# Side-chain swaps in a minibinder for a ThiS family protein

The target is a ThiS family protein from Micrococcales.

Target sequence: MSVRYFAAARAATGVEQEDVILDGQLSSGATREQFIELLVSLHPEVPAGEPPLSRVLPQCSFLVDGVALTDSTVAPGNRVDVLPPFAGG

Starting binder sequence: SKGAERKAYRLINELEQELIAFRPPSTEELKAFALEYLEREGDEPLIKAVKGATSPSDILLALIGKAARAENLEELEEIIKGVRKIMKRLQ

This is the structural model for those sequences.
Amino acid sequence: MSVRYFAAARAATGVEQEDVILDGQLSSGATREQFIELLVSLHPEVPAGEPPLSRVLPQCSFLVDGVALTDSTVAPGNRVDVLPPFAGG
Amino acid sequence: SKGAERKAYRLINELEQELIAFRPPSTEELKAFALEYLEREGDEPLIKAVKGATSPSDILLALIGKAARAENLEELEEIIKGVRKIMKRLQ
Repeated sequence: MSVRYFAAARAATGVEQEDVILDGQLSSGATREQFIELLVSLHPEVPAGEPPLSRVLPQCSFLVDGVALTDSTVAPGNRVDVLPPFAGG
Repeated sequence: SKGAERKAYRLINELEQELIAFRPPSTEELKAFALEYLEREGDEPLIKAVKGATSPSDILLALIGKAARAENLEELEEIIKGVRKIMKRLQ
């Protein structure tokens, strides 16, 4: 599956896009919290001057095929866009 | 193609940065203009989501979500143009 990172999420991961593998328990779908834990585990080194992903990602919105992830799951065929919070929000 | 994918990323990234900086005057004013746009587009799921929105963030997220679902660059560029028009009218 494909994940794209925008703004502060791009800065904190150091990448614009990556392919992510959902295997084991996650192959049938990852919750928002499980997906965050996975992404944090894939980026153990934080670029200089950036906050850790464990602080950034919980504040982000996750668009699963363009739809905000709340109480559903991310599946292997999905595309995810990671967007930091908007101002005024 | 990878060239089209990179351009799509740049376009969505530019829109998202604009939305981060955008300071709507109120949730209700943003909602009115977003609904006007979405109704012309005929996007019933997003119309319903925006009608139920309680914050500017929910509305802006719906709008960039529409851009994220674009199937090609032409559709993406048209959506970005529509969203930018909403922001311009509210400034």

Every structure and binding effect described here is a computed prediction rather than a measurement.

## Glutamate 16 to aspartate

Q: Does this swap weaken binding relative to the starting design, the initial reference?

A: Yes, predicted binding is far weaker, so the reference stays. In binder helix 1, Glu16 rests against target Leu83; with aspartate, no reliable binding arrangement emerges. The shorter side chain may hold its charge too near this nonpolar surface, whereas glutamate can reach toward water.

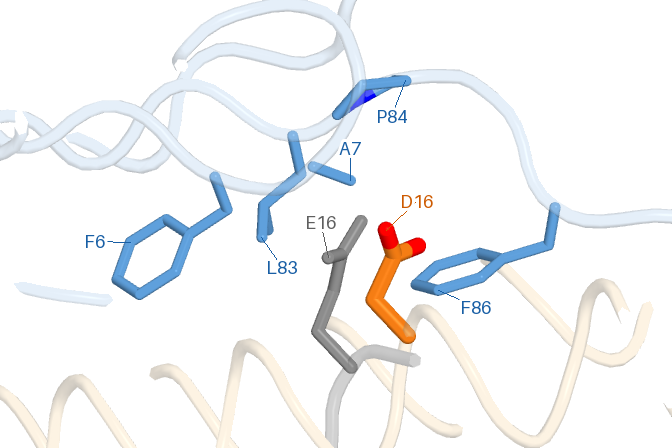
Glutamate 16 to aspartate is overlaid on the reference pose, with the old side chain gray, the new one orange, and target residues including Phe6, Leu83 and Phe86 blue. Throughout, dashed lines are the polar contacts of just the one model drawn; a bond that most other predictions lack is treated as absent in the text.

## Phenylalanine 22 to glycine, leucine 60 to aspartate, isoleucine 64 to valine

Q: If these swaps are made, does binding suffer?

A: Yes, severely in the prediction, and they are dropped. In binder helix 4, Leu60 covers target Phe86 and Ile64 meets target Leu83, while the binder's loop residue Phe22 has no lasting target contact. The candidate cannot be placed with confidence. A charge beside Phe86 is a plausible cause, though no swap is isolated.

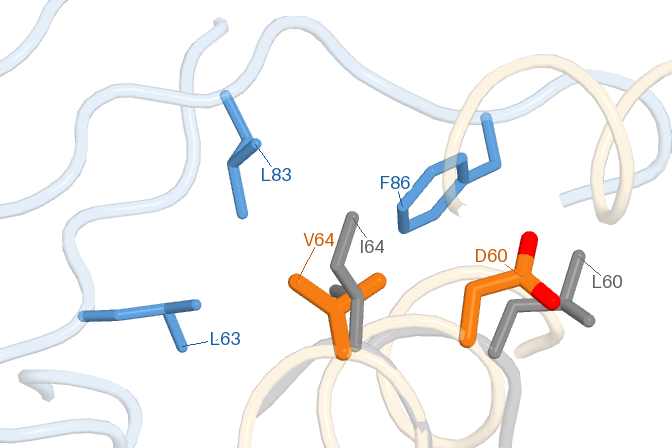
Isoleucine 64 to valine and leucine 60 to aspartate are overlaid on the reference pose beside target Leu63, Leu83 and Phe86.

## Leucine 60 to valine, glycine 65 to threonine

Q: Which binds more tightly, this candidate or the reference?

A: The reference, by a wide predicted margin, and it stays. The candidate's position on the target is uncertain. Valine may fall short of target Phe86, which binder Leu60 reaches, or threonine may crowd the spot where Gly65, on binder helix 4, grazes target Leu63 and Gly66.

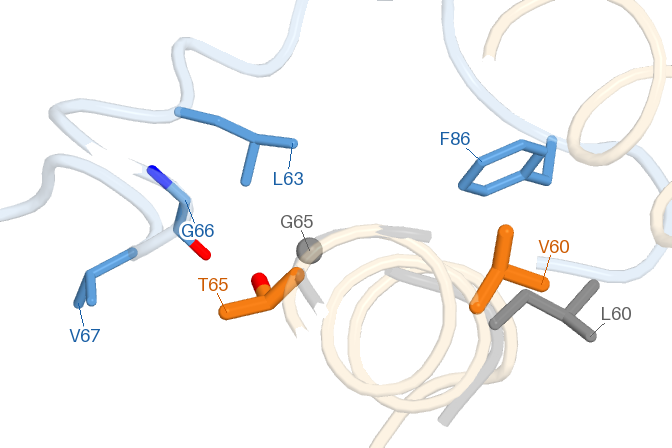
Glycine 65 to threonine and leucine 60 to valine are laid onto the reference pose near target Leu63, Gly66 and Phe86.

## Phenylalanine 22 to tyrosine, leucine 61 to alanine, alanine 68 to threonine

Q: How does this combination rate for binding?

A: Very harmful, the prediction says, so it is discarded. On binder helix 4, Leu61 sits against target Ser61, Leu63 and Phe86, and binder Ala68 skims target Arg4, Leu63, Gly66 and Asp81. The candidate yields no convincing complex. Alanine at 61 could leave a hollow, although the other swaps may contribute.

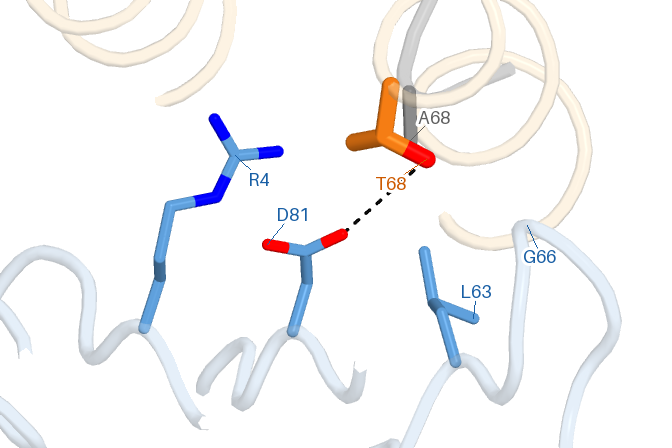
Alanine 68 to threonine appears with target Arg4, Leu63, Gly66 and Asp81.

## Serine 55 to aspartate

Q: With this swap, would the binder hold the target more firmly?

A: No, far less firmly as modelled, and serine stays. Ser55 lies in a binder loop without any consistent target contact, yet the candidate has no dependable placement. The contacts do not explain this result.

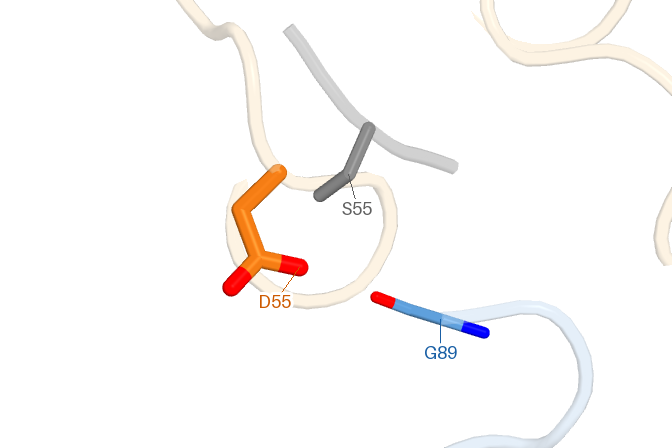
Serine 55 to aspartate is overlaid on the reference pose with target Gly89.

## Isoleucine 12 to glutamate

Q: Does this swap make a weaker binder?

A: Yes, a much weaker one by prediction, and it is not kept. Ile12, on binder helix 1, leans on target Phe6, while the glutamate candidate finds no clear fit. An aromatic ring probably offers a carboxylate little in return for the water it must shed.

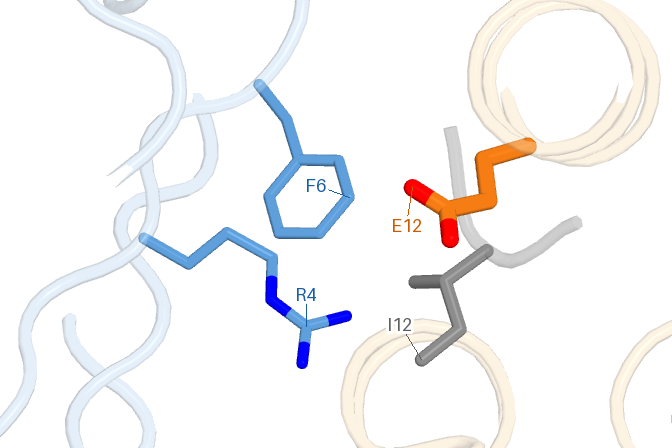
Isoleucine 12 to glutamate is shown beside target Arg4 and Phe6.

## Tyrosine 9 to lysine, serine 57 to aspartate

Q: Would binding suffer with this pair?

A: Yes, computed binding falls sharply, and the reference stands. Tyr9, on binder helix 1, hydrogen-bonds to the backbone of target Tyr5 and lies against target Phe6 and Glu16. Ser57, on binder helix 4, brushes the target's tail from Phe86 to Gly89. The candidate docks unreliably, perhaps because lysine cannot replace the ring, or because the tail disfavors a nearby negative charge.

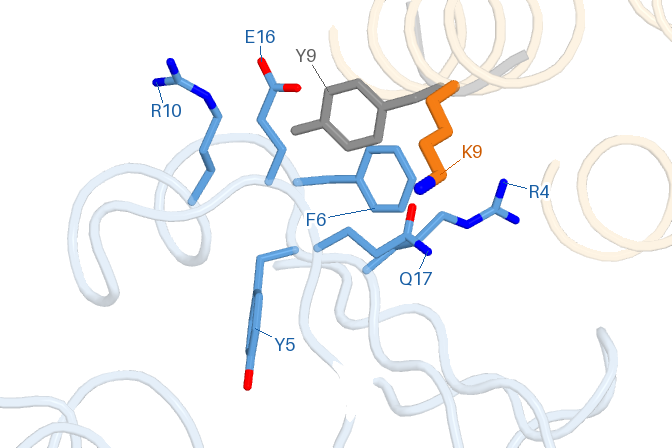
Tyrosine 9 to lysine is laid onto the reference pose near target Tyr5, Phe6 and Glu16.

## Tyrosine 9 to asparagine, leucine 60 to methionine, alanine 68 to histidine

Q: Between this candidate and the reference, which binds more tightly?

A: The reference is predicted to bind far more tightly and remains. No trustworthy complex emerges for the candidate. Asparagine may be too short to reach target Tyr5, methionine may fit target Phe86 differently, and histidine may crowd target Leu63 and Gly66. These effects cannot be separated.

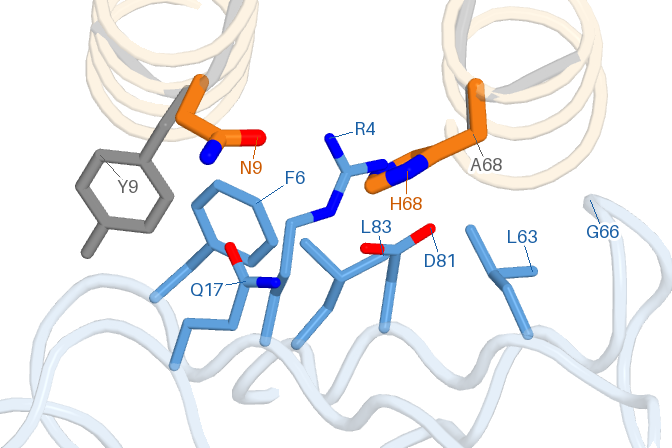
Tyrosine 9 to asparagine and alanine 68 to histidine are overlaid on the reference pose near target Arg4, Phe6, Leu63 and Gly66.

## Tyrosine 9 to alanine, serine 57 to glutamine, leucine 61 to glutamate

Q: How should these swaps be rated?

A: Strongly harmful to predicted binding, so none carries forward. The candidate's placement is unresolved. Alanine removes the ring beside target Phe6, glutamine adds length near the target's tail, and glutamate brings charge toward target Leu63 and Phe86. Any of these could be costly.

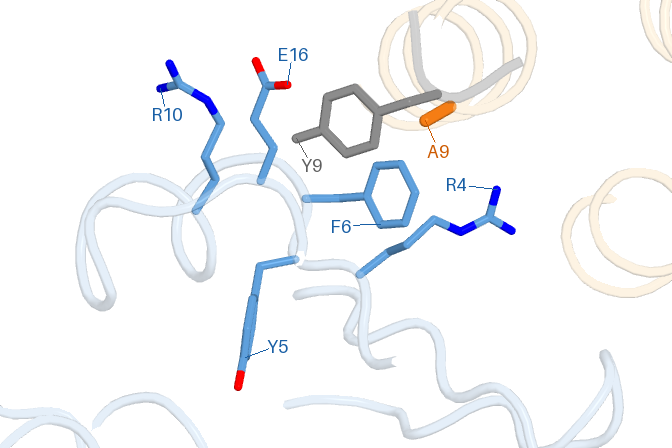
Tyrosine 9 to alanine is laid onto the reference pose beside target Tyr5, Phe6 and Arg10.

## Tyrosine 9 to isoleucine, asparagine 13 to valine

Q: Would a binder carrying both swaps grip more firmly?

A: No, its modelled grip is much weaker, and the reference holds. Tyr9 and Asn13, a turn apart on binder helix 1, both touch target Phe6. Their nonpolar replacements give no well-defined complex, suggesting that hydrophobicity alone cannot stand in for shape and hydrogen bonding here.

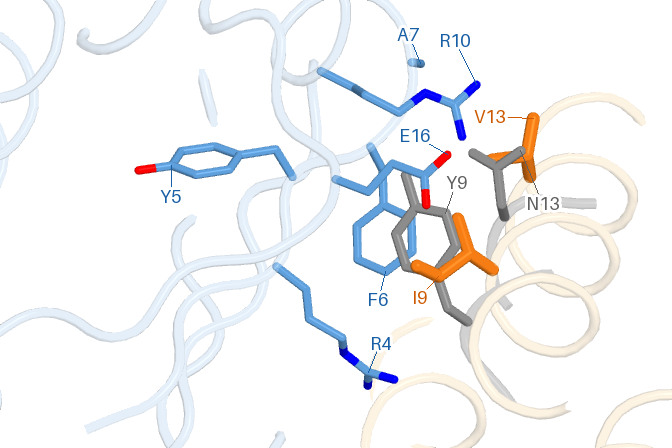
Tyrosine 9 to isoleucine and asparagine 13 to valine appear with target Tyr5, Phe6, Ala7 and Arg10.

## Leucine 61 to threonine

Q: Does threonine here weaken the binder?

A: Yes, greatly, according to the prediction, and leucine stays. Binder Leu61 nestles against target Ser61, Leu63 and Phe86, and this swap alone leaves the docking uncertain. Threonine's hydroxyl probably sits poorly in such a largely nonpolar site.

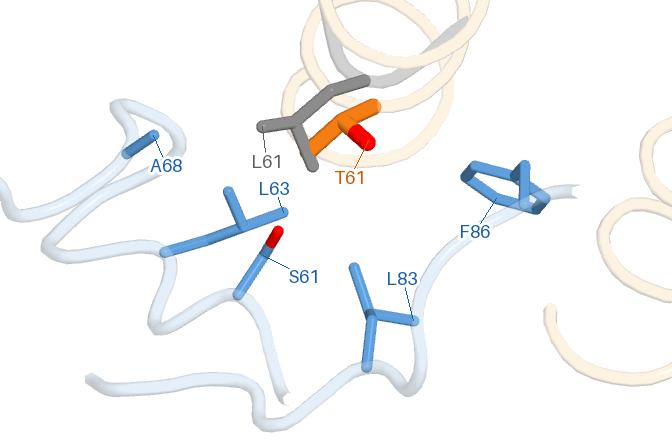
Leucine 61 to threonine is shown among target Ser61, Leu63, Leu83 and Phe86.

## Asparagine 13 to aspartate, serine 57 to asparagine, isoleucine 64 to valine

Q: If these swaps are made together, does binding suffer?

A: No, predicted binding improves greatly, and this candidate becomes the reference. Binder Asp13 keeps the contact with target Phe6, adding a hydrogen bond to the backbone of target Ala7 and a salt bridge with target Arg10. Where serine only brushes the tail, binder Asn57 hydrogen-bonds to the backbone of target Phe86 and rests against that residue and Gly89. Binder Val64 touches target Phe86 as well as Leu83.

Elsewhere, binder Tyr9 gains a hydrogen bond to target Arg10, and binder Glu16 and Ile20 reach target Phe86 and Pro84, respectively. Well-matched polar groups around a nonpolar center may explain the gain, but the credit belongs to the set.

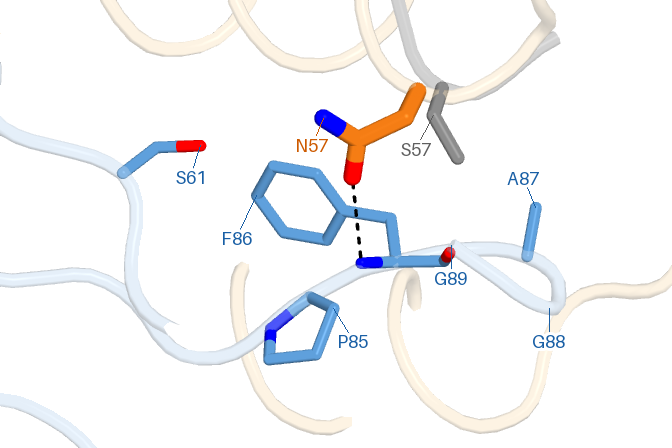
Serine 57 to asparagine appears beside target Ser61 and Pro85 through Gly89.

## Tyrosine 9 to glycine, glutamine 17 to phenylalanine

Q: Which is the tighter binder, this candidate or the new reference?

A: The reference, by a large computed margin, so both swaps are dropped. The candidate has no credible docking. Glycine removes binder Tyr9's hydrogen bonds to target Tyr5 and Arg10, along with its ring packing, and may loosen helix 1. Binder Gln17, on that helix, only skirts target Ala7 and Arg10, so the tyrosine seems the likelier loss.

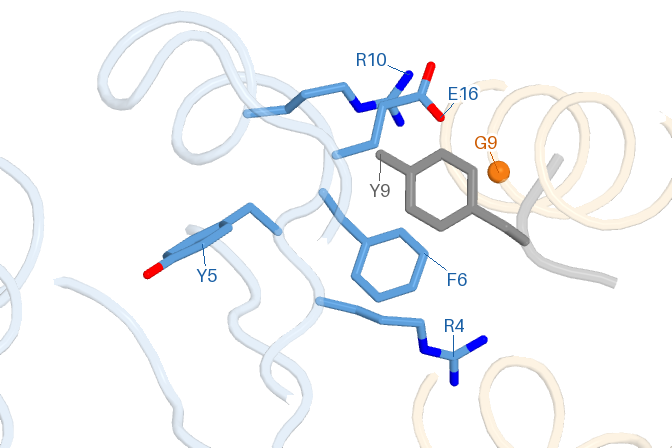
Tyrosine 9 to glycine is shown with target Tyr5, Phe6, Arg10 and Glu16.

## Isoleucine 12 to methionine, leucine 61 to valine

Q: How does this pair rate for binding?

A: Beneficial in the prediction, and both swaps enter the reference. Binder Met12 keeps isoleucine's contact with target Phe6. Binder Val61 retains target Ser61, Leu63 and Phe86, trading target Ala68 for Leu83. Binder Val64 gains target Leu63, and the backbone of binder Ala68 hydrogen-bonds to target Arg79, while binder Ile20 and Asn57 lose their packing against target Pro84 and Phe86, respectively.

Neither swap is isolated. Still, valine closely resembles threonine in shape, which suggests that polarity, more than size, is threonine's problem at 61.

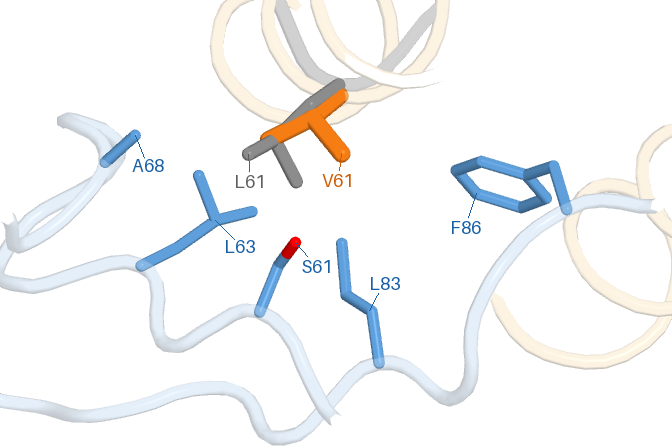
Leucine 61 to valine appears among target Ser61, Leu63, Ala68, Leu83 and Phe86.

## Asparagine 57 to leucine

Q: With leucine here, would the binder hold on more firmly?

A: No, it is expected to hold far less firmly, and asparagine stays. Leucine lies against target Phe86 but gives up the hydrogen bond to its backbone and the contact with target Gly89. Binder Val61 also loses target Leu63, and binder Ala68 its bond to target Arg79. The tail's backbone apparently needs a polar partner that extra packing cannot replace.

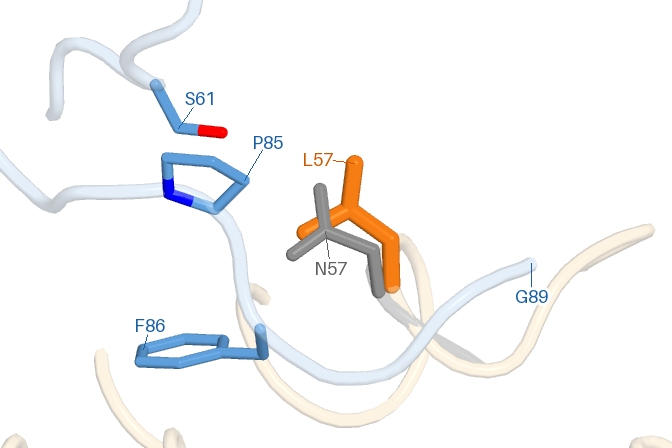
Asparagine 57 to leucine is shown with target Ser61, Pro85, Phe86 and Gly89.

## Glutamate 16 to valine

Q: Does this swap make the binder weaker?

A: No, stronger by prediction, and it joins the reference. Binder Glu16 touches target Phe6, Leu83 and Phe86; valine touches Phe6, Pro84 and Phe86. Binder Ile20 regains target Pro84, though binder Ala68 loses its bond to target Arg79. Together with the aspartate result, this suggests that the patch prefers a nonpolar side chain and tolerates charge least when it is held close.

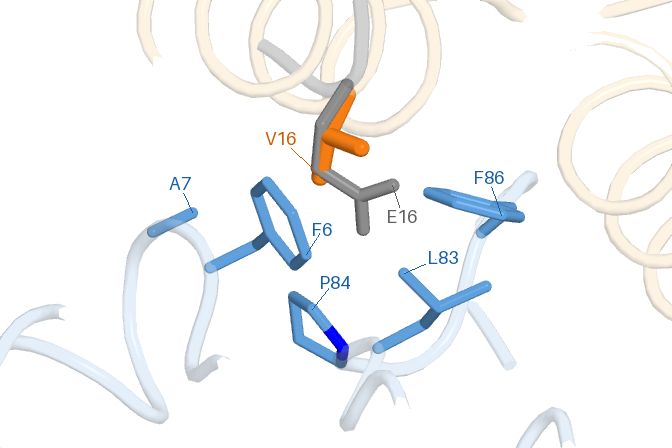
Glutamate 16 to valine appears with target Phe6, Leu83, Pro84 and Phe86.

## Aspartate 13 to glutamine, isoleucine 20 to threonine, phenylalanine 33 to leucine

Q: Would binding suffer under these swaps?

A: No, modelled binding holds about steady, and the reference is retained. Binder Gln13 keeps target Phe6 but loses the bonds to target Ala7 and Arg10, and binder Tyr9 also loses its bond to that arginine. Thr20, on binder helix 1, preserves the contacts with target Pro84 and Phe86. Position 33, on binder helix 2, has no stable target contact either way, and binder Pro56 gains target Ala87. The salt bridge may be dispensable, or other changes may offset its loss.

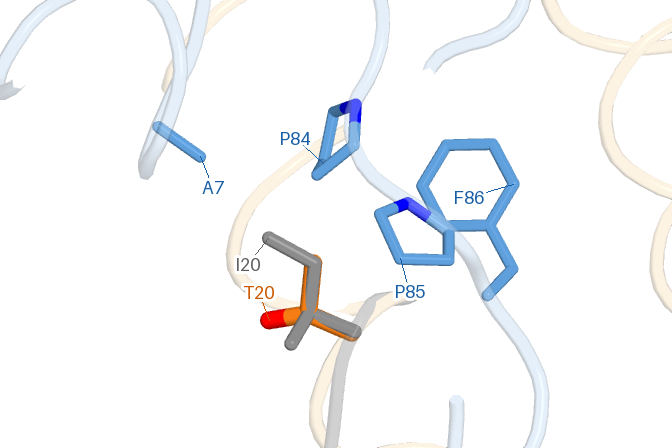
Isoleucine 20 to threonine is shown beside target Ala7, Pro84, Pro85 and Phe86.

## Leucine 19 to isoleucine

Q: Which binds more tightly, the isoleucine candidate or the reference?

A: Neither; they look about equivalent in the prediction, so leucine stays. Both side chains reach target Phe86 from binder helix 1. They match in size and hydrophobicity, and the branching seems to matter little here.

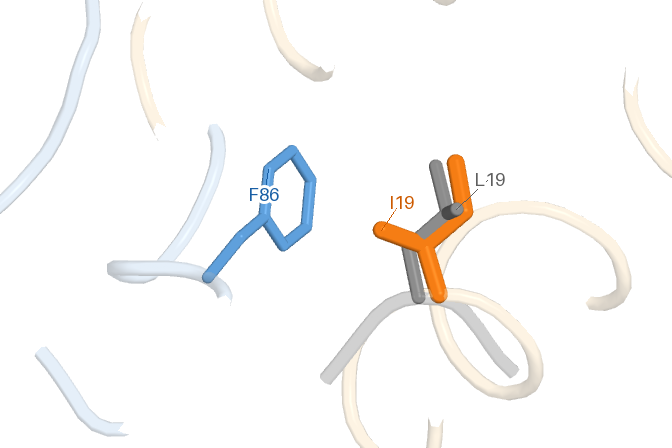
Leucine 19 to isoleucine appears beside target Phe86.

## The resulting design and what the target wants

The best design is the candidate that introduces glutamate 16 to valine. It also carries isoleucine 12 to methionine, asparagine 13 to aspartate, serine 57 to asparagine, leucine 61 to valine and isoleucine 64 to valine. It is predicted to bind far better than the start, with a confidently modelled interface.

Final binder sequence: SKGAERKAYRLMDELVQELIAFRPPSTEELKAFALEYLEREGDEPLIKAVKGATSPNDILVALVGKAARAENLEELEEIIKGVRKIMKRLQ

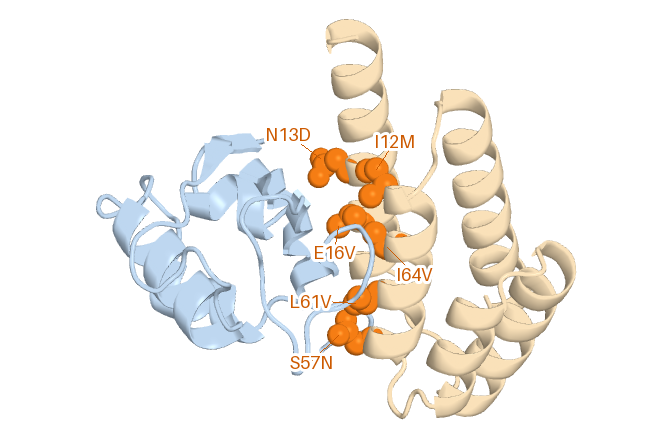
The whole final complex shows the target in pale blue and the binder in pale orange, with side chains that differ from the start as orange spheres.

The predictions favor a nonpolar face across binder helices 1 and 4. Binder Met12 and Val16 cover target Phe6; binder Val16, Leu19, Ile20 and Leu60 surround target Phe86; and binder Val61 and Val64 span target Leu63, Leu83 and Phe86. Positions 19 and 20 appear to allow some variation.

Around that face, they favor partners for the target's backbone: binder Tyr9 for target Tyr5, and binder Asn57 for target Phe86. Every candidate lacking Tyr9 fares far worse, although each carries other swaps too. Binder Asp13 suits target Ala7 and Arg10 but may be replaceable.

The predictions argue against acidic side chains at binder positions 12 and 16, a polar one at 61, leucine at 57 and, for reasons the contacts leave open, aspartate at 55.